# Side-chain replacements in a minibinder against a thioredoxin family protein

A tryptophan, lodged between two cysteines in a Cys-Arg-Trp-Cys motif, marks this site on a thioredoxin family protein from Betaproteobacteria. The starting design was a helical minibinder of 71 residues. All structures and binding effects described here were computed, and none was measured.

Target: MNPLHRHAVHAAFVCSALFVGFQSTGALAQSTAAKEPLTVVYWSANDCRWCTWWEGTLIGSGGEAKFLKSPEGQSVRYTVVKKPRLSEPHAERDFSAEQRWLWPRVRDQVDGRIRGYPSFSLFQGDKLVVYAIGENEFASKLLPAIKEKLASK

Starting binder: GREEILRWRRRFERVRGQSPEALRRFLRELLRRQAKDQMSPAQIDEVVAELMNRNVEEAAREFFEFLLRFA

Predicted structure:
């Protein structure tokens, strides 16, 4: 751990201790009530032209790289679920261990169908907040929703 | 499809020797037709500007190969 980070953490604990009698419930509630993480799930396929375009930087929009470098991209979990072919449904093996919680939802269509590629789902915890199809809706729907959720943290 | 993309590539050969403005308009129209459901006009303009800032002939060749790969 970076020494600078340890000093910041230590200072935070000292501040919490100093305010125990005054802000104990509030401070503890804030630290324990940290909102559930934001996750962007990018739905992709190997034979998807515009998925390849989202992912590409030399030949492509550079959209994925720009997002991952942005403050919003640095503040969320970003994970890719990629199936072999656009024409086939997602299968259980398309989900990594970290993505296993998504498979039953997709299988049972809990959040509706994945209707296009590339597309993106914003989750807060396990609740779907926004579903966006294509780079245009990523910009017009998903990114504003991320900004809103981050501002309300 | 493939045949449409090949027609656009042949048109590029006629445009490549014209003004930068003619080339920019050509690339903008090409991207609008190929990516209309995926990218906004503003996003398309950003890509065209990037293509114009590169070696345009090499960038265009790579872009046509990209389109044909998925045709």
């Amino acid at each position: 751990m970076n020494p600078l980070h340890r000093h910041a953490v230590h200072a935070a604990f000292v501040c919490s201790a100093l305010f125990v009698g005054f802000q104990s419930t509030g401070a503890l509630a804030q630290s324990t009530a940290a909102k559930e993480p934001l996750t962007v799930v990018y739905w992709s396929a190997n034979d998807c032209r515009w998925c390849t375009w989202w992912e590409g930087t030399l030949i492509g929009s550079g959209g994925e790289a720009k997002f991952l470098k942005s403050p919003e991209g640095q503040s969320v979990r970003y994970t890719v679920v990629k199936k072999p072919r656009l024409s086939e449904p997602h299968a259980e093996r398309d989900f990594s261990a970290e993505q296993r919680w998504l498979w039953p939802r997709v299988r049972d269509q809990v959040d509706g169908r994945i209707r296009g590629y590339p597309s993106f789902s914003l989750f807060q915890g396990d609740k779907l907040v926004v579903y966006a199809i294509g780079e245009n809706e990523f910009a017009s729907k998903l990114l504003p929703a991320i900004k809103e959720k981050l501002a309300s943290k | 499809g493939r045949e449409e993309i090949l027609r656009w590539r042949r048109r590029f050969e006629r445009v490549r020797g014209q003004s930068p403005e003619a080339l920019r308009r050509f690339l903008r129209e090409l991207l609008r037709r190929q990516a209309k459901d995926q990218m906004s006009p503003a996003q398309i303009d950003e890509v065209v500007a990037e293509l114009m800032n590169r070696n345009v002939e090499e960038a265009a060749r790579e872009f046509f190969e990209f389109l044909l790969r998925f045709a």

Each round altered the best design so far and was compared with it. Replacements were carried forward only where stated.

## Round 1: p.Leu67Ile

Binder Leu67, in helix 4, lay against target Arg49 and shared a backbone hydrogen bond with it. With isoleucine, the modelled interface deteriorated. Both interactions survived, so the contacts did not explain the loss.

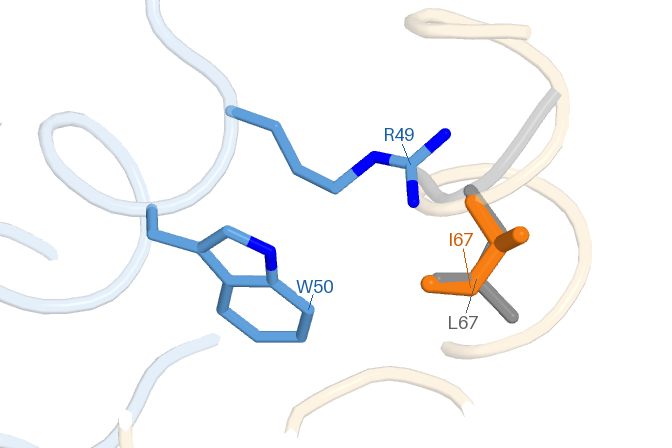
The p.Leu67Ile replacement beside target Arg49 and Trp50, with the old side chain gray, the new one orange and target residues blue. The close-ups each come from a single predicted structure, whose polar contacts are dashed; the text goes by what most predictions agree on, which may be fewer bonds.

## Round 2: p.Phe66Val

Also in helix 4, Phe66 nestled among target Arg49, Thr52, Trp53 and Ile59. The replacement brought a large predicted loss, and the binder could no longer be placed reliably. Valine was probably too short to span the surface that the ring had covered.

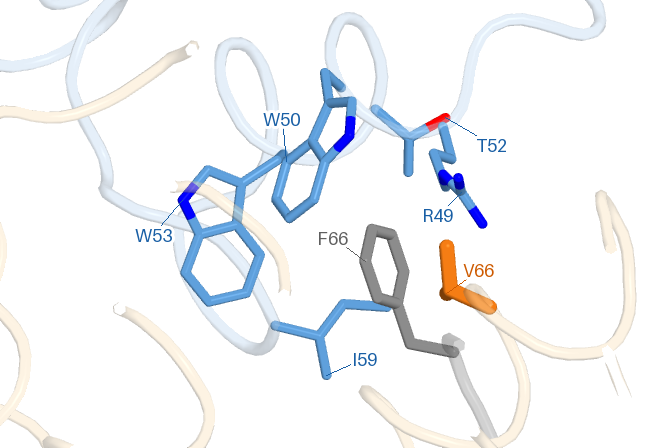
The p.Phe66Val replacement with target Arg49, Trp50, Thr52, Trp53 and Ile59.

## Round 3: p.Asp37His

Asp37, in the loop between binder helices 2 and 3, only grazed target Asn136. Computed binding stayed about level. Histidine made no lasting contact, suggesting that this side chain contributed little.

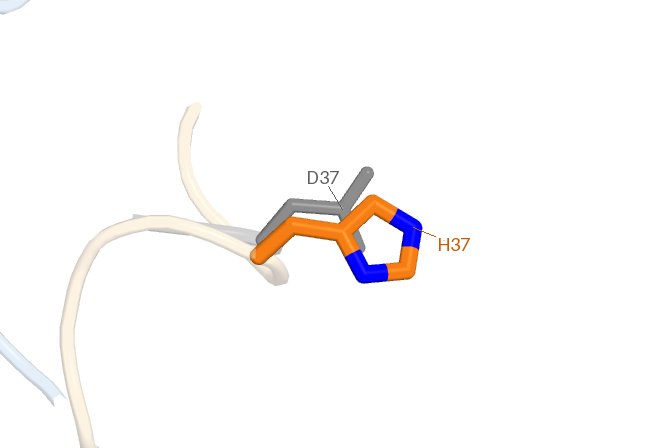
The p.Asp37His replacement, with no target residue near enough to draw.

## Round 4: p.Arg54Trp

From a later binder loop, Arg54 hydrogen-bonded to the backbone of target Leu58. The variant was far less likely to bind, by the model. Tryptophan rested against Leu58 without that bond, and binder Leu67 lost its packing against target Arg49. The rigid ring may have shifted helix 4.

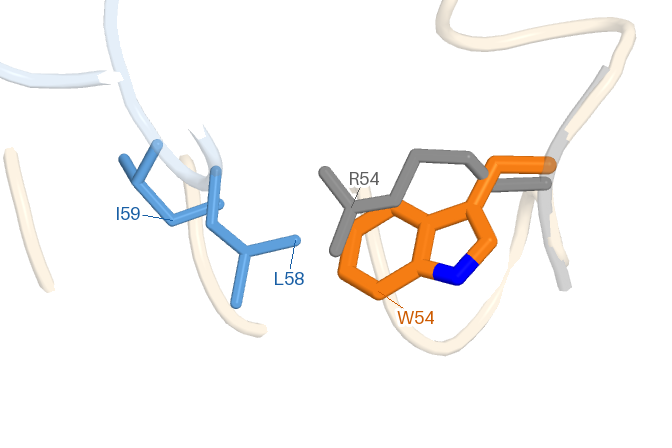
The p.Arg54Trp replacement near target Leu58 and Ile59.

## Round 5: p.Gln43His

Gln43, in helix 3, lay along target Glu135 and hydrogen-bonded to its backbone. Computed binding went down sharply, leaving no dependable pose. Histidine can form hydrogen bonds too, but its shorter, stiffer side chain presumably could not reproduce the amide's geometry.

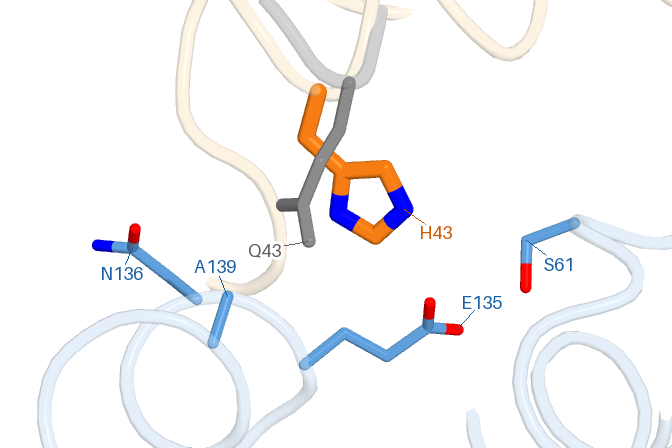
The p.Gln43His replacement with target Ser61, Glu135, Asn136 and Ala139.

## Round 6: p.Glu46Ala + p.Phe70Ile

Glu46, in helix 3, formed a salt bridge with target Lys66. Phe70, in helix 4, covered target Asp47, Cys48, Arg49 and Thr52, with a backbone hydrogen bond to Arg49. The modelled interface deteriorated severely, and its arrangement became uncertain. Losing the charge, the ring or both could have been responsible.

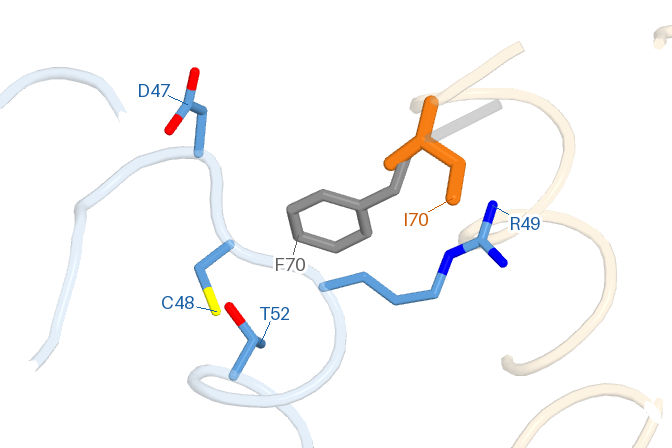
The p.Phe70Ile replacement, overlaid on the earlier design's pose, with target Asp47, Cys48, Arg49 and Thr52.

## Round 7: p.Ala35Glu + p.Arg54Lys

Ala35, in helix 2, sat against target Trp50, while Arg54 bonded to the target's Leu58 backbone. The pair gave a large predicted loss and no trustworthy placement. Glutamate may have crowded the tryptophan, or lysine may have lacked arginine's reach, but the effects were not separated.

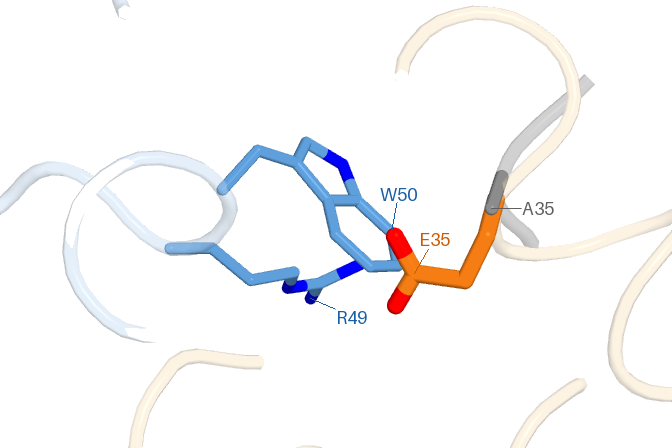
The p.Ala35Glu replacement, overlaid on the earlier design's pose, beside target Arg49 and Trp50.

## Round 8: p.Leu67Glu

This round returned to Leu67, which leaned on target Arg49. Computed binding fell steeply, and the model settled on no pose. Although glutamate could in principle pair with arginine, the position seemed to need leucine's nonpolar surface and, given round 1, its shape.

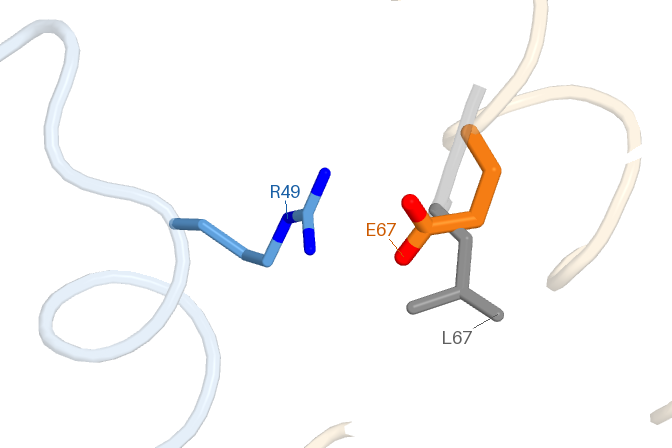
The p.Leu67Glu replacement, overlaid on the earlier design's pose, next to target Arg49.

## Round 9: p.Gln38Met

Loop residue Gln38 touched target Trp50 and made backbone-to-backbone hydrogen bonds with Glu135 and Asn136. The modelled interface improved, and the replacement was carried forward. Methionine kept those contacts and reached target Ile133, so a flexible nonpolar chain probably suited this hydrophobic recess better than an amide.

Binder Gln34 gained a backbone hydrogen bond with Trp50, and Gln43 bonded to the Asn136 backbone. Meanwhile, binder Leu31 left target Trp53, and Arg54 lost its bond to target Leu58.

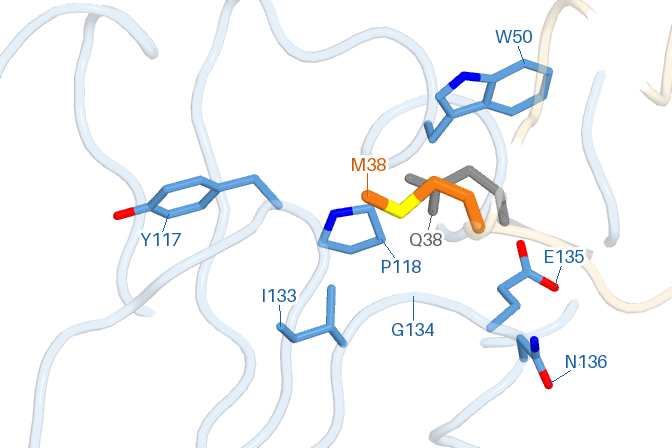
The p.Gln38Met replacement among target Trp50, Tyr117, Pro118 and Ile133 to Asn136.

## Round 10: p.Ser40His

Ser40, in the same loop, brushed target Asn136. By the model, the histidine variant was much less likely to bind, and no convincing complex emerged. So faint a contact hardly explained this, but the loop may have needed a small residue to hold its shape.

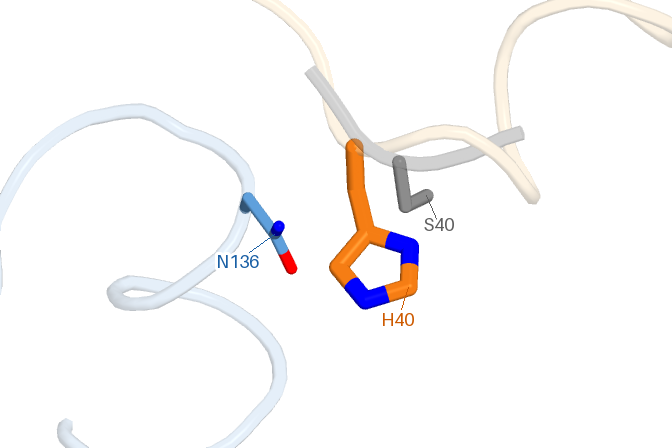
The p.Ser40His replacement, overlaid on the earlier design's pose, near target Asn136.

## Round 11: p.Glu62Leu + p.Phe70Ile

In helix 4, Glu62 rested against target Ile59, and Phe70 covered Asp47 to Arg49 and Thr52. A large predicted loss followed, with the binder's position unresolved. Isoleucine at 70, shared with round 6, was a plausible cause, though it was never tested alone.

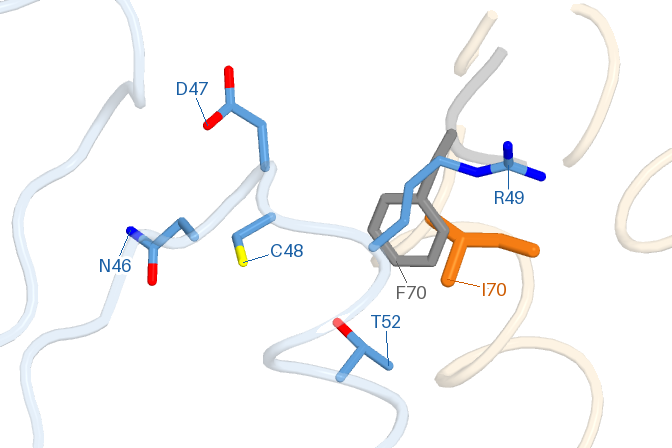
The p.Phe70Ile replacement with target Asn46 to Arg49 and Thr52.

## Round 12: p.Met38His

Met38 contacted target Trp50 and Ile133 while its backbone bonded to Glu135 and Asn136. Computed binding went down. Histidine kept the backbone bonds and Trp50 but missed Ile133, consistent with a polar ring fitting the recess poorly. Among other shifts, binder Gln34 lost its hydrogen bonds to target Arg49 and Trp50.

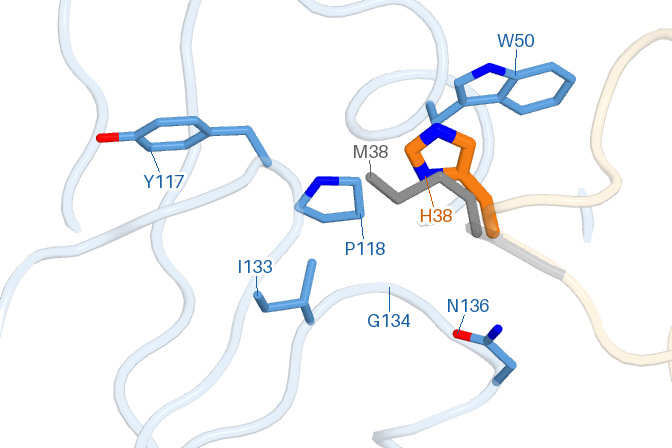
The p.Met38His replacement among target Trp50, Tyr117, Pro118, Ile133, Gly134 and Asn136.

## Round 13: p.Phe70Gln

Phe70, lying across target Asp47, Cys48, Arg49 and Thr52, was now replaced alone. The modelled interface deteriorated badly, and no reliable pose remained. Despite its polar residues, this patch apparently favored a broad, flat ring over a flexible amide.

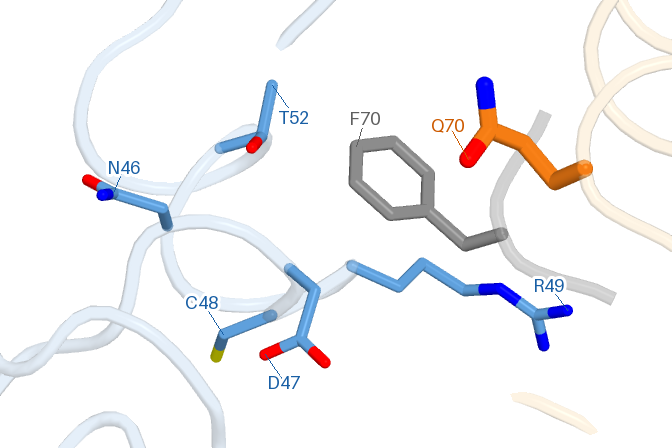
The p.Phe70Gln replacement, overlaid on the earlier design's pose, with target Asn46 to Arg49 and Thr52.

## Round 14: p.Met39Leu + p.Pro41Asp

Loop residue Met39 by then touched target Trp50, whereas Pro41, in helix 3, had no persistent target contact. Together the replacements produced a predicted gain, and both were kept. Leu39 met target Glu135, Asp41 stayed clear of the target, and binder Asp37 gained a backbone hydrogen bond with Asn136. Either replacement could have settled the loop, leucine through packing or aspartate by stabilizing the start of the helix.

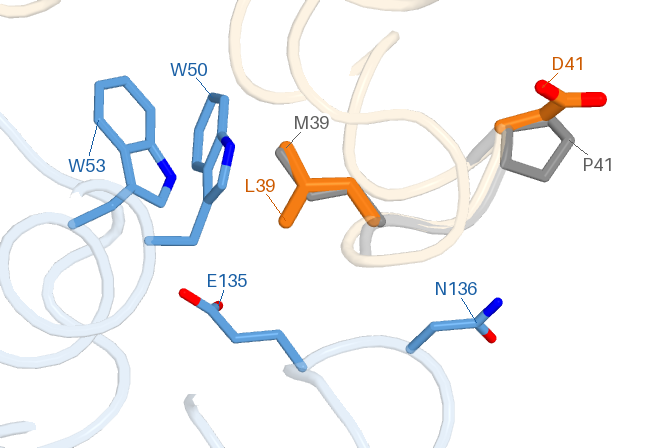
The p.Met39Leu + p.Pro41Asp replacements with target Trp50, Trp53, Glu135 and Asn136.

## Round 15: p.Ser40Asp

Ser40 still made only glancing contact with target Asn136. The aspartate variant was less likely to bind, by the model. It pressed more closely against Asn136, but binder Met38 lost target Ile133. As with histidine, a larger side chain may have displaced the loop.

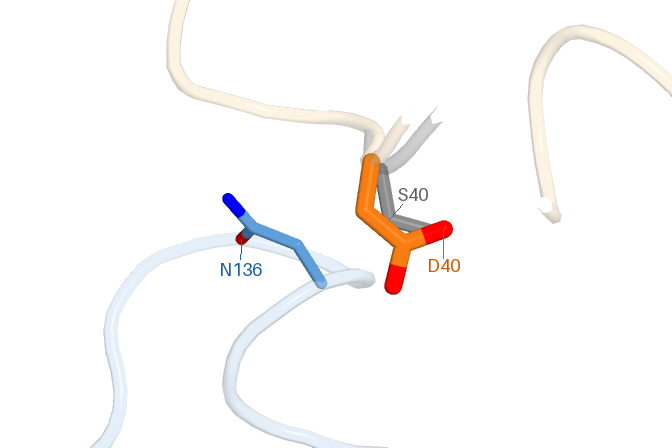
The p.Ser40Asp replacement beside target Asn136.

## Round 16: p.Met38Thr

Met38 now reached target Tyr117 as well as Trp50 and Ile133. Threonine caused a large predicted loss. Its backbone still bonded to Glu135 and Asn136, but its side chain touched only Trp50, and binder Asp37 lost its bond to Asn136. It was probably too short and polar to fill the recess.

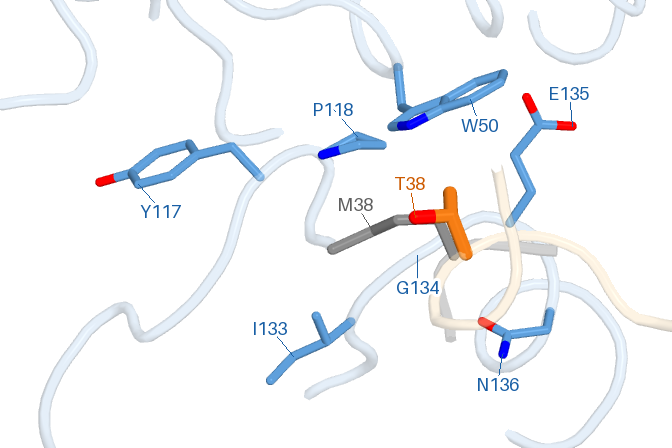
The p.Met38Thr replacement among target Trp50, Tyr117, Pro118 and Ile133 to Asn136.

## Round 17: p.Gln34Glu + p.Phe70Tyr

Gln34, in helix 2, hydrogen-bonded to target Arg49 and, through a backbone bond, to Trp50. Phe70 occupied its usual patch. Computed binding declined. Glu34 formed a salt bridge with Arg49, and Tyr70 added a hydrogen bond to target Thr52, but binder Met38 lost Ile133 and Asp37 lost its Asn136 bond. The new polar contacts may have come at the loop's expense, though neither replacement could be singled out.

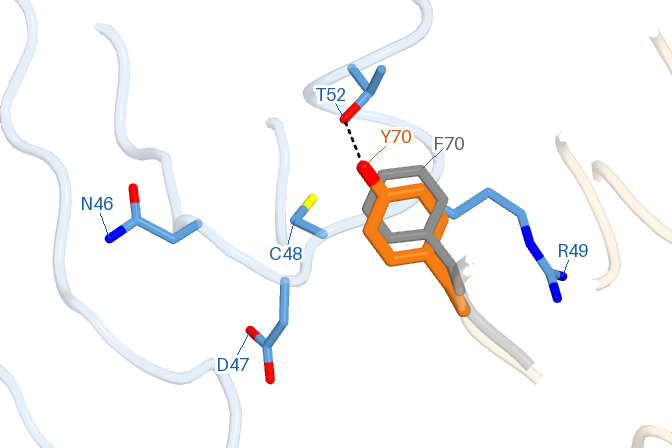
The p.Phe70Tyr replacement with target Asn46 to Arg49 and Thr52.

## Round 18: p.Gln18Glu

Gln18 occupied a binder loop with no regular target contact. Predicted binding was essentially unchanged. Glutamate also stayed off the interface, where its charge presumably mattered little.

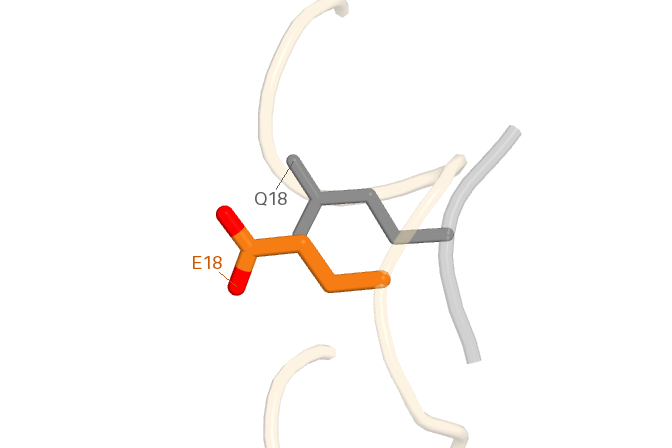
The p.Gln18Glu replacement, with no target residue close enough to show.

## Round 19: p.Val47Ala

Val47, in helix 3, abutted target Trp53. With alanine the modelled interface improved, and the replacement was retained. Ala47 still touched Trp53, which binder Leu39 now also reached. Binder Leu31 met target Trp50, and Glu46 recovered its salt bridge with target Lys66. The smaller side chain may have let the helix sit closer.

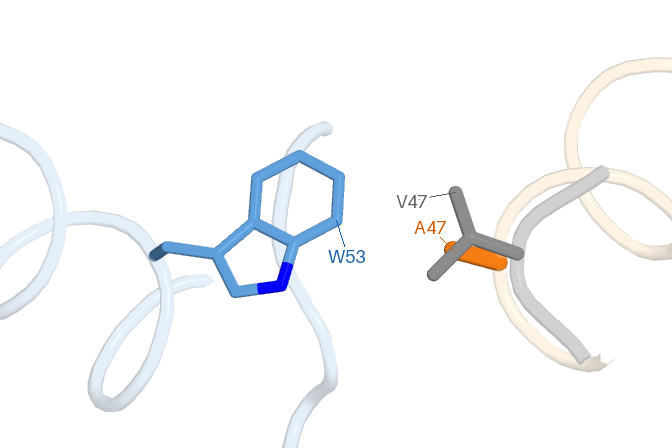
The p.Val47Ala replacement against target Trp53.

## The resulting design

The best design overall carried p.Gln38Met + p.Met39Leu + p.Pro41Asp + p.Val47Ala. Its interface was confidently modelled, and it showed a large predicted gain over the start.

Final binder: GREEILRWRRRFERVRGQSPEALRRFLRELLRRQAKDMLSDAQIDEAVAELMNRNVEEAAREFFEFLLRFA

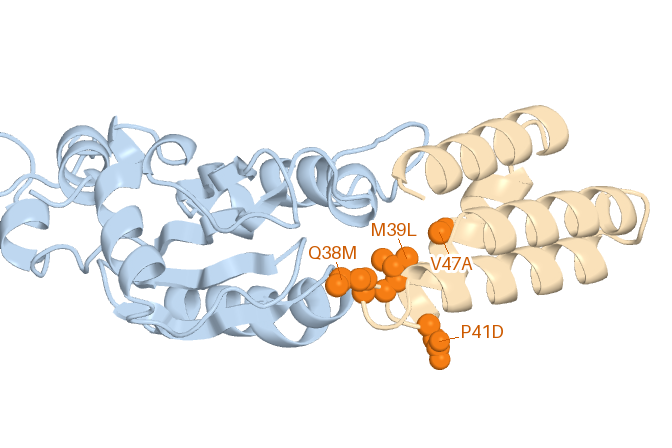
The whole final complex, with the target pale blue, the binder pale orange and side chains that differ from the start as orange spheres.

## What the predictions favored at this site

The predictions favored close nonpolar packing around target Trp50 and Trp53. Binder position 38 did best with long, flexible methionine, which reached Trp50, Tyr117 and Ile133 while its backbone bonded to Glu135 and Asn136. Leu31, Ala35, Leu39 and Phe63 also lined the tryptophans, and position 47 preferred alanine to valine.

Along helix 4, the model favored phenylalanine at 66 and 70 and leucine at 67, all contacting target Arg49. Among polar residues, it favored Gln43 for the target backbone at Glu135 and Asn136, Arg54 near Leu58, and small Ser40 in the loop. Glu46 paired with target Lys66, but its contribution was never isolated.

The replacements to avoid, by these predictions, were those that removed the rings at 66 or 70, enlarged position 40, put a ring at 43 or 54, or made 38 or 67 polar. Added contacts did not ensure a predicted gain, particularly when Met38 lost its reach to Ile133.